Nanobody against Paracoccaceae succinate dehydrogenase: swap-by-swap notes on the interface

The site on this target is mostly grease with a thin polar edge. Helices and loops present alanine, valine, isoleucine, leucine and phenylalanine side chains, and only a few polar groups (a glutamine, a serine, an aspartate, an asparagine) sit among them. A binder therefore has to bury enough hydrophobic surface to hold on, shape that surface to fit, and still satisfy the polar groups it covers. The target is succinate dehydrogenase from Paracoccaceae, possibly one domain of it, and the binder is a nanobody. Nothing here was measured in a binding experiment: the structures and the outcomes are all computed predictions.

Target sequence: MLRVGIMIGFVALAGCGGGAVQQSAEDVARAAAKTVVNTAVQSQFPALNASMVTDCIIDNASLDEVLLISKDAVTASPTAQTIAMVSDIANRPGTIQCFADKGTALLAK

Starting nanobody: QVQLQESGGGLVQAGGSLRLSCAASGNISSSFLDGWYRQAPGKEREFVAAIFLGGIAIYADSVKGRFTISRDNAKNTVYLQMNSLKPEDTAVYYCASGAIGYWGQGTQVTVSS

Modelled complex:
Amino acid sequence: MLRVGIMIGFVALAGCGGGAVQQSAEDVARAAAKTVVNTAVQSQFPALNASMVTDCIIDNASLDEVLLISKDAVTASPTAQTIAMVSDIANRPGTIQCFADKGTALLAK
Amino acid sequence: QVQLQESGGGLVQAGGSLRLSCAASGNISSSFLDGWYRQAPGKEREFVAAIFLGGIAIYADSVKGRFTISRDNAKNTVYLQMNSLKPEDTAVYYCASGAIGYWGQGTQVTVSS
């Protein structure tokens, strides 16, 4: 009776291939990437609302860029690759518009 | 590769003025956020001033009213005009470009009484 044992295996395997695994991995990577950028912004520009600056940057990043930035979450400072990538993202029209829309709200207080 | 070069530091008497410059080289043709910070011997690095693309500037309380940050976008250069200098302003001044940063080597500012 091969069918009964396989049915139990199908339930376990169905959970592995779904979009939930991809969405969860992306969410983790975005959170890690935001930590990297937020820490650096707060350290470099403490007069700014680092979370707002970070949100503008990471929300305009591709998944590939988020994954690369997130690798620095385990280091004390960002790599040269991450610095260059964040600079590219920060100069995108969408990111610049995000900063312009927030205006003086980007100031800490 | 981006390189930042600070200039304009030196020795000045209290009450004097200096103008610092930060020129970026390489392919960072527009930065949305540039700034200055300083570090005195034995102290932690201190934020001084920042300027957004579009001209919004912010200052540390210790320099507000005495220092002015500005940007010349055509030259890709950031300036810090420092007036009414005090001995407490003595530090190495570093520029930063981008939200997270490229750093210069720094320029020494020494204010004597």

Numbering is sequential along each chain, not an antibody scheme. In the starting model, the binder's CDR1 placed Phe32 against the target's Ala90 and Phe99, and Leu33 against Phe45 and Leu48. From CDR2, Phe52 met Leu48 and Leu106, Ile56 met Gly103, and Ile58 met Ala47, Leu48 and Leu107. In CDR3, Ile100 packed against Ala40, Val41, Pro78 and Val86, while the backbone of Gly101 hydrogen-bonded to Gln44. This design was the first baseline, and each mutant below was compared with the baseline of its moment.

The first mutant carried G101D, in CDR3. The predicted affinity conferred by G101D equaled that of the baseline, which stayed in place. Gly101 had made a backbone hydrogen bond to the target's Gln44; Asp101 only brushed Ser43 and Gln44. The modelled pose also shifted. Phe32 let go of Phe99 and picked up Val41 and Ile57, Ile100 lost Ala40 and Val41, and the backbone of Ser30 gained a hydrogen bond to Ser87. The gains may have offset the losses.

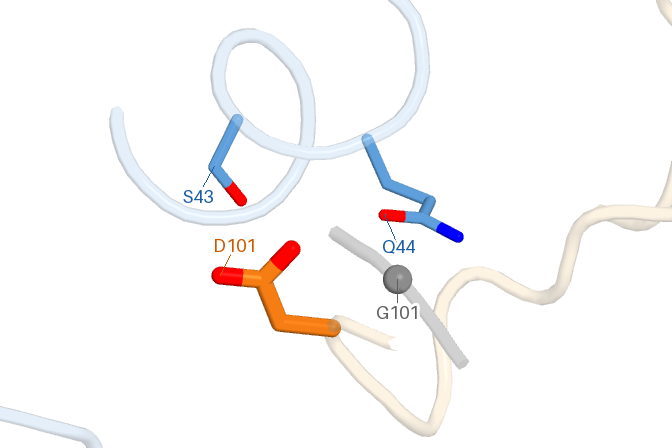
G101D in CDR3, with the old side chain in gray, the new one in orange, and the target's Ser43 and Gln44 in blue. Throughout, dashed lines are the polar contacts of just the one model drawn; some don't hold up in repeat predictions, and the text doesn't count them.

The next mutant combined S31E and L33K in CDR1 with S97T in CDR3. Per the run, S31E/L33K/S97T appeared to compromise binding badly, and the baseline was kept. Ser31 had lain lightly against the target's Asn91, Ser97 lightly against Gln44, and Leu33 had packed on Phe45 and Leu48. The model could not place the mutant reliably, so its contacts are unknown. A likely contributor is the charged lysine put where leucine had met two greasy residues, but the three swaps were not separated.

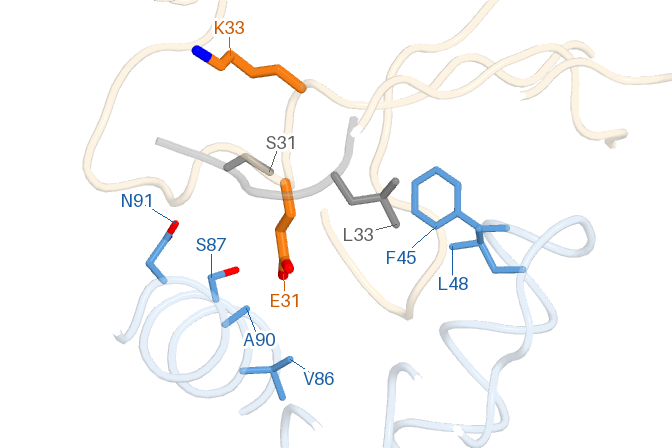
S31E and L33K in CDR1, shown with the target's Phe45, Leu48, Val86, Ser87, Ala90 and Asn91.

Then came S29T and S30R in CDR1 together with I100F in CDR3. Due to S29T/S30R/I100F, the interaction was predicted to be reinforced, and this mutant became the baseline. Neither Thr29 nor Arg30 held a steady contact with the target; Ser30 had only grazed Asn91. Ile100 had packed on Ala40, Val41, Pro78 and Val86, and Phe100 packed on Pro78 and Ile83. With a shift in pose, Phe32 gave up Phe99 for Val41, Ile57 and Val86, and Tyr102 lost Ile83. The added hydrophobic contacts of Phe32 may explain the gain, though no single swap can claim it.

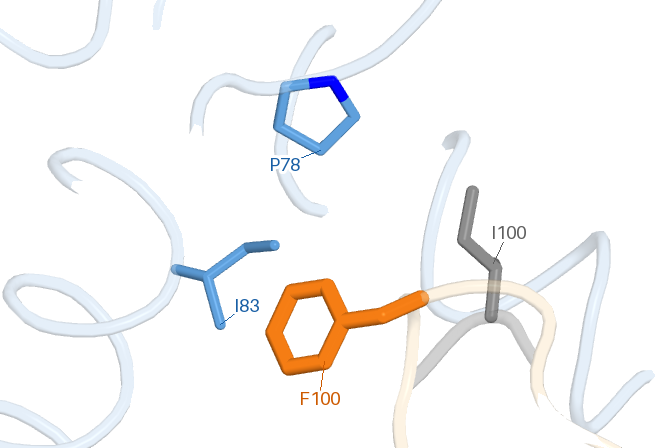
I100F in CDR3, drawn with the target's Pro78 and Ile83.

G98S, also in CDR3, was tried on that new baseline. One would expect the G98S mutant to bind the target more tightly than the baseline, and it was carried forward. The contacts do not show why. Gly98 had skimmed Gln44 and Phe45, Ser98 touched only Phe45 and only lightly, and the backbone hydrogen bond from Tyr102 to Gln44 disappeared.

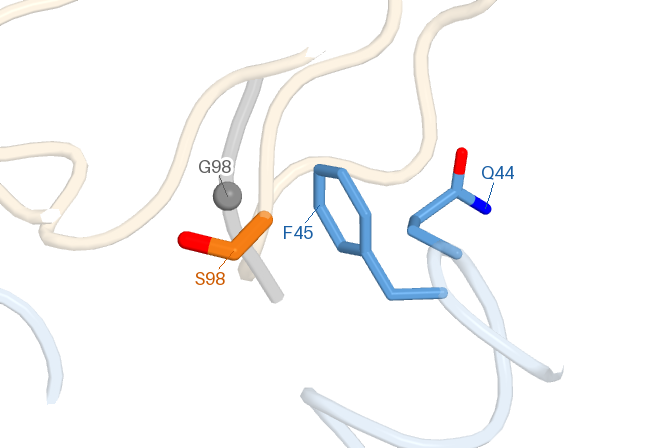
G98S in CDR3, beside the target's Gln44 and Phe45.

Two CDR1 swaps followed together, F32D and G35A. The predicted affinity conferred by F32D/G35A trailed far behind that of the baseline, which was retained. Phe32 had been packed among Val41, Ile57, Val86, Ser87 and Ala90 of the target, while Gly35 made only slight contact with Phe45. The mutant's pose was not reliable enough to read. Aspartate is small and charged, a poor replacement for an aromatic ring in so greasy a pocket, which probably accounts for much of the loss, although G35A was never tested alone.

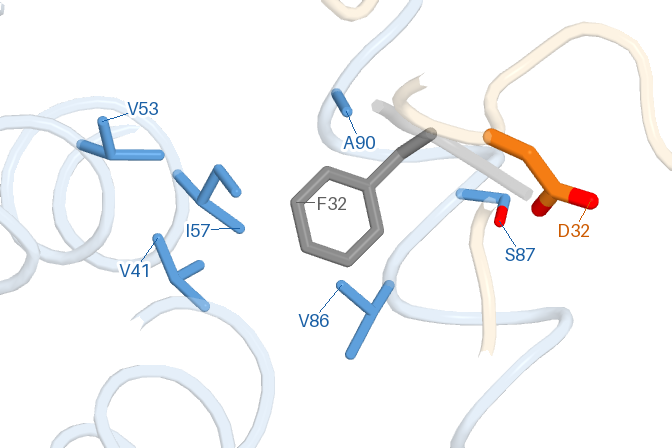
F32D in CDR1, with the target's Val41, Val53, Ile57, Val86, Ser87 and Ala90.

I56T changed a CDR2 residue. Per the run, I56T appeared to compromise binding, so the baseline did not move. Ile56 had packed on the target's Ile96, Phe99 and Ala100; Thr56 left Ile96 and only grazed the other two. Threonine is more polar than isoleucine and offers less hydrophobic surface, which fits the predicted loss.

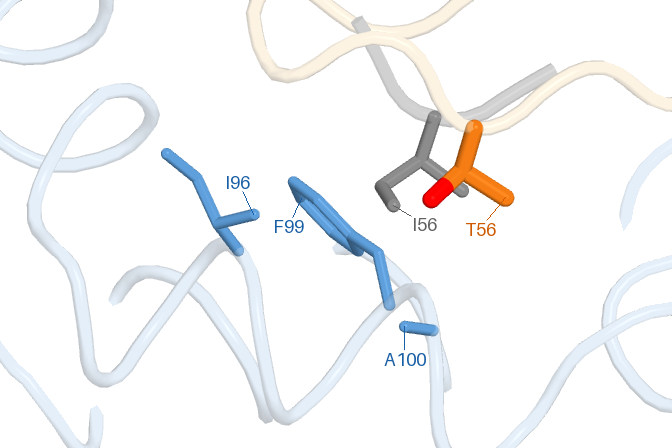
I56T in CDR2, shown with the target's Ile96, Phe99 and Ala100.

S97N exchanged one polar CDR3 side chain for a larger one. With S97N, the interaction was predicted to be undisturbed, and the baseline stayed. Ser97 and Asn97 alike made only glancing contact with the target's Gln44 and Phe45. A residue so lightly engaged probably has little influence on binding.

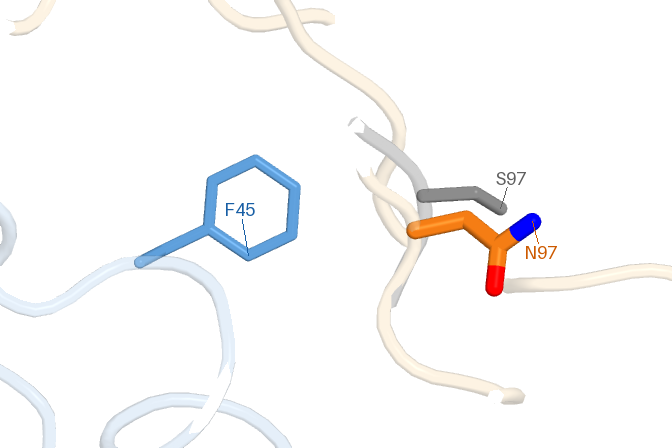
S97N in CDR3, near the target's Phe45.

F52Y added a hydroxyl to an aromatic ring in CDR2. One would expect the F52Y mutant to bind the target far more weakly than the baseline, and it was dropped. Phe52 had packed on Val53, Phe99 and Leu106, a wholly hydrophobic set. Tyr52 could not be placed with confidence. The likeliest reason is that the added polar group has no good place among those neighbors.

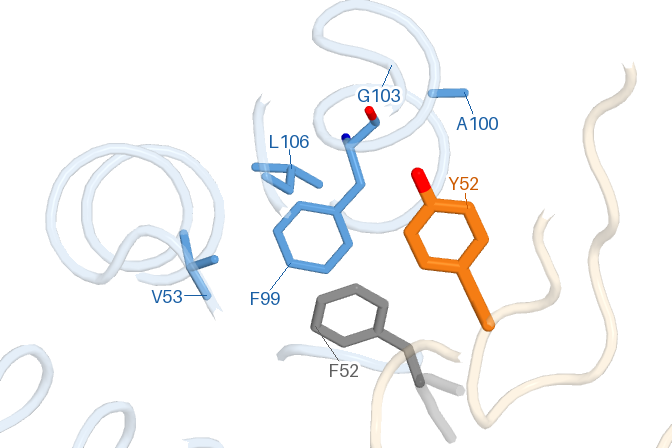
F52Y in CDR2, with the target's Val53, Phe99, Ala100, Gly103 and Leu106.

L53T changed the neighboring position. The predicted affinity conferred by L53T exceeded that of the baseline, and the mutant replaced it. Leu53 had packed on the target's Ser87 and Asn91; Thr53 kept both and added Ala90. Here the surroundings are partly polar, and threonine, with both a methyl and a hydroxyl, may suit them better than a purely greasy leucine.

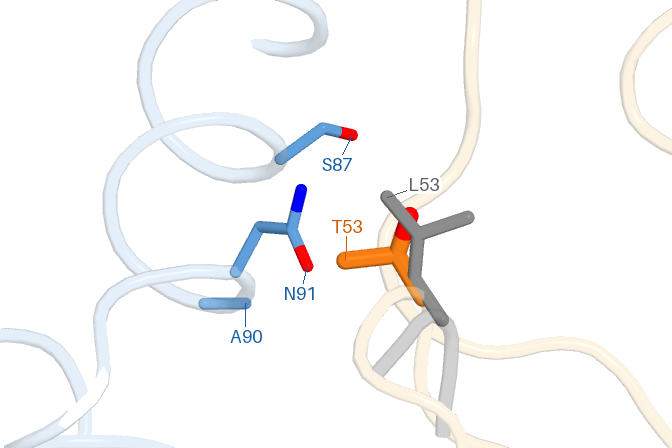
L53T in CDR2, against the target's Ser87, Ala90 and Asn91.

I56W put the largest side chain at position 56. Per the run, I56W appeared to compromise binding severely, and the baseline held. Trp56 kept Phe99 and Ala100 and reached Gly103 and Leu106, but it lost Ile96. Elsewhere, Phe47 came off Leu48 and Thr53 came off Ser87. The extra contact evidently did not pay, perhaps because the bulk disturbed its neighbors.

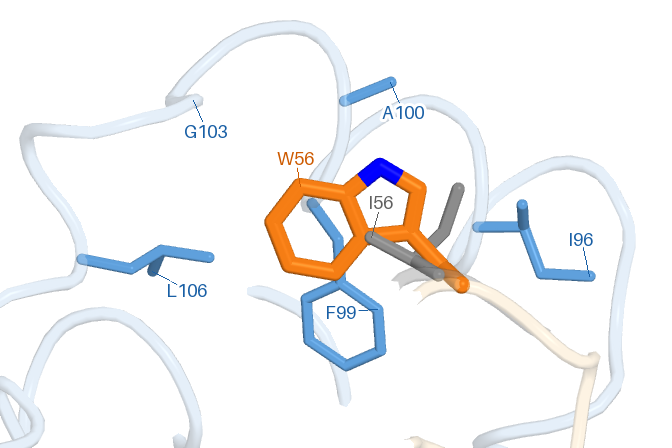
I56W in CDR2, with the target's Ile96, Phe99, Ala100, Gly103 and Leu106.

G54I placed a branched hydrophobic side chain on a CDR2 glycine. Due to G54I, the interaction was predicted to be heavily undermined, and the baseline stayed. Gly54 had lightly touched Ala90, Asn91 and Ile96, whereas Ile54 packed on Ile96 and Phe99. Phe32 also gained Ala90 and Tyr37 gained Pro46, but Thr53 lost both Ser87 and Ala90, and Phe47 lost Leu48. The added bulk probably pushed neighboring residues out of place.

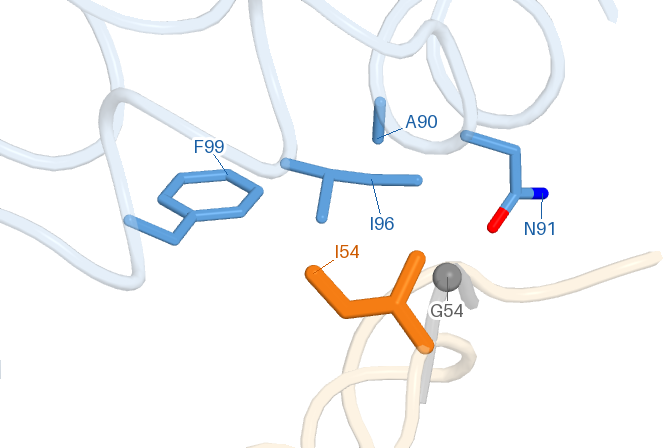
G54I in CDR2, shown with the target's Ala90, Asn91, Ile96 and Phe99.

S31I and D34W were introduced together in CDR1. One would expect the S31I/D34W mutant to bind the target far more tightly than the baseline, and it took over that role. Neither new side chain did much directly: Ile31 grazed Ser87, where Ser31 had grazed Ile83 and Ser87, and Trp34 touched Phe45 as lightly as Asp34 had. The changes lay nearby. Arg30 now packed on Asn91, and Phe32 gained Ala90 and Phe99 while losing Val41 and its backbone hydrogen bond to Ser87; Thr53 also left Ser87. The pair may have helped by resettling CDR1, but the share of each swap is unknown.

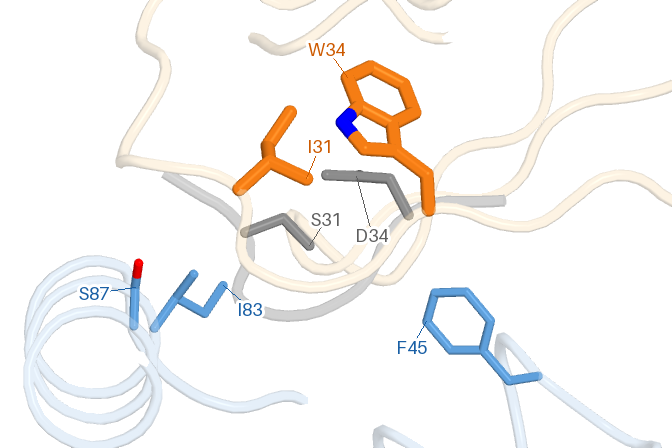
S31I and D34W in CDR1, with the target's Phe45, Ile83 and Ser87.

L33F in CDR1 was paired with S98I in CDR3. The predicted affinity conferred by L33F/S98I trailed that of the baseline by a wide margin, and the pair was discarded. Leu33 had packed on Phe45 and Leu48, and Ser98 had lightly met Phe45 and Ile83. No trustworthy pose came back. Both swaps add bulk near Phe45, so crowding is a plausible cause, but either one could be responsible.

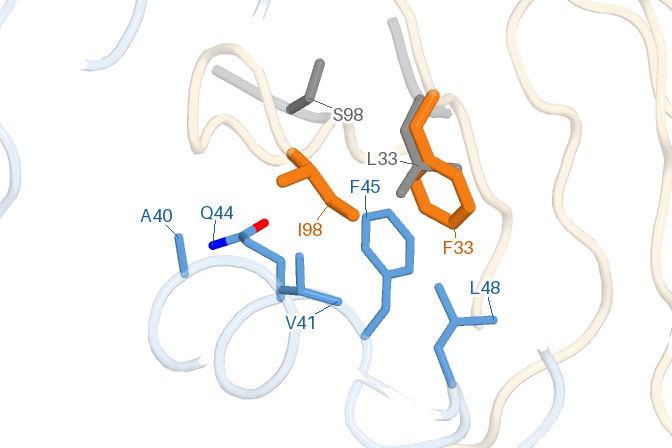
L33F and S98I, with the target's Ala40, Val41, Gln44, Phe45 and Leu48.

I56T was then tried again, on the current baseline. Per the run, I56T appeared to compromise binding severely, and the baseline was unchanged. Ile56 now packed on Ala100 alone. Thr56 packed on Phe99 and Ala100, its side chain hydrogen-bonded to the backbone of Ala100, and Ile58 gained Leu48. On contacts alone this looks like an improvement, so they do not explain the result.

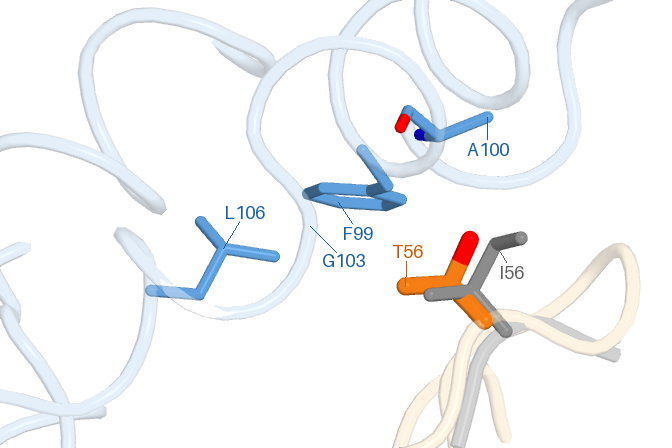
I56T in CDR2 on the later baseline, with the target's Phe99, Ala100, Gly103 and Leu106.

R30N and F32M changed two CDR1 residues at once. Due to R30N/F32M, the interaction was predicted to be strongly undermined, and the baseline remained. Arg30 had packed on Asn91 and made a backbone hydrogen bond to Ser87, while Phe32 had packed on Ile57, Val86, Ser87, Ala90 and Phe99. The mutant had no dependable pose. Methionine is hydrophobic but lacks the flat aromatic ring, which may matter in this pocket; the part played by R30N cannot be separated.

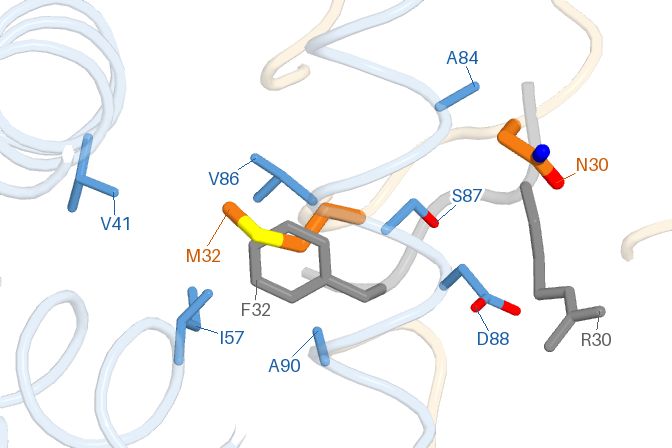
R30N and F32M in CDR1, with the target's Val41, Ile57, Ala84, Val86, Ser87, Asp88 and Ala90.

F100M made a similar exchange in CDR3. One would expect the F100M mutant to bind the target far more weakly than the baseline, and it was not adopted. Phe100 had packed on Ala40, Val41, Gln44, Phe45 and Ile83; Met100 kept Ala40, Gln44 and Ile83 only. Tyr102 lost its backbone hydrogen bond to Gln44, Trp103 no longer packed there, and Ile56 traded Ala100 for Phe99 and Gly103. Losing the aromatic ring probably loosened this end of the interface.

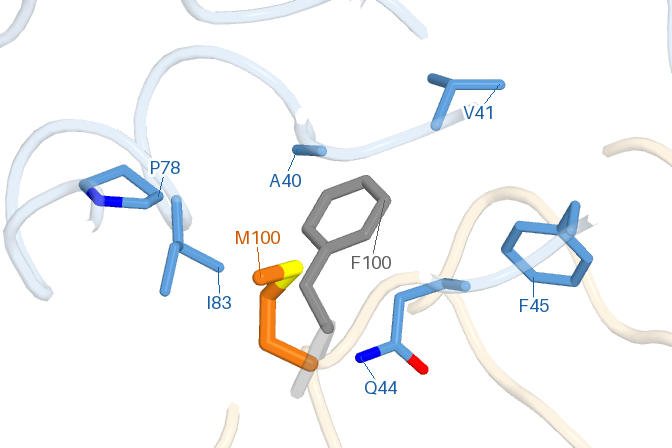
F100M in CDR3, with the target's Ala40, Val41, Gln44, Phe45, Pro78 and Ile83.

The best design overall was therefore the S31I/D34W mutant, which also carries S29T, S30R, L53T, G98S and I100F. It is predicted to bind far more tightly than the starting nanobody.

Final nanobody: QVQLQESGGGLVQAGGSLRLSCAASGNITRIFLWGWYRQAPGKEREFVAAIFTGGIAIYADSVKGRFTISRDNAKNTVYLQMNSLKPEDTAVYYCASSAFGYWGQGTQVTVSS

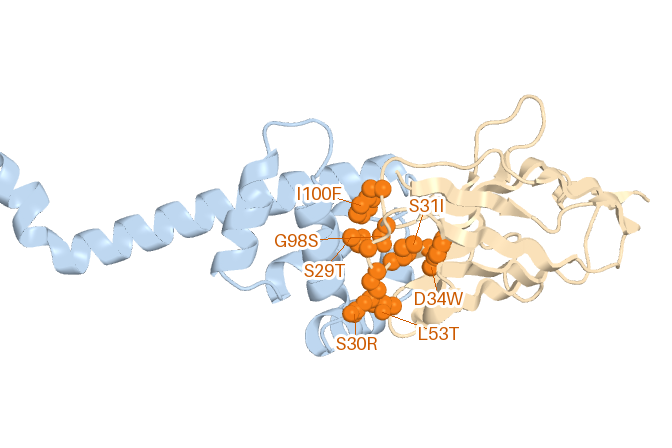
The whole final complex, with the target in pale blue, the binder in pale orange, and the side chains that differ from the start as orange spheres.

What this target wants from a binder, as far as the predictions go, is a well-fitted hydrophobic core with a modest polar rim. They favor phenylalanine at binder position 32, in the pocket formed by Ile57, Val86, Ser87, Ala90 and Phe99; aspartate and methionine there both came with large losses, each alongside a second swap. They favor phenylalanine at 52, where even tyrosine was poorly tolerated, and at 100, where methionine was much worse; the earlier gain with I100F came in a group. Leucine at 33 is the safest choice against Phe45 and Leu48, though lysine and phenylalanine were tested only in combinations. Position 56 favors isoleucine: threonine failed on two baselines and tryptophan failed too, so neither polarity nor great bulk seems to help.

Along the rim, threonine at 53 is favored over leucine, and in the final model it hydrogen-bonds to Asn91. Glycine at 54 is best left without a bulky side chain. The backbones of Gly101 and Tyr102 both hydrogen-bond to Gln44 in the final model, yet losing one such bond did not always cost predicted affinity. Position 97 accepted asparagine without effect, and serine at 98 was favored over glycine for reasons the contacts do not show. The predictions also favor the Ile31/Trp34 pair, although those residues scarcely touch the target. The main things to avoid are charge in the greasy pockets, extra bulk where the fit is already close, and the assumption that a mutant with more contacts will also be predicted to bind better.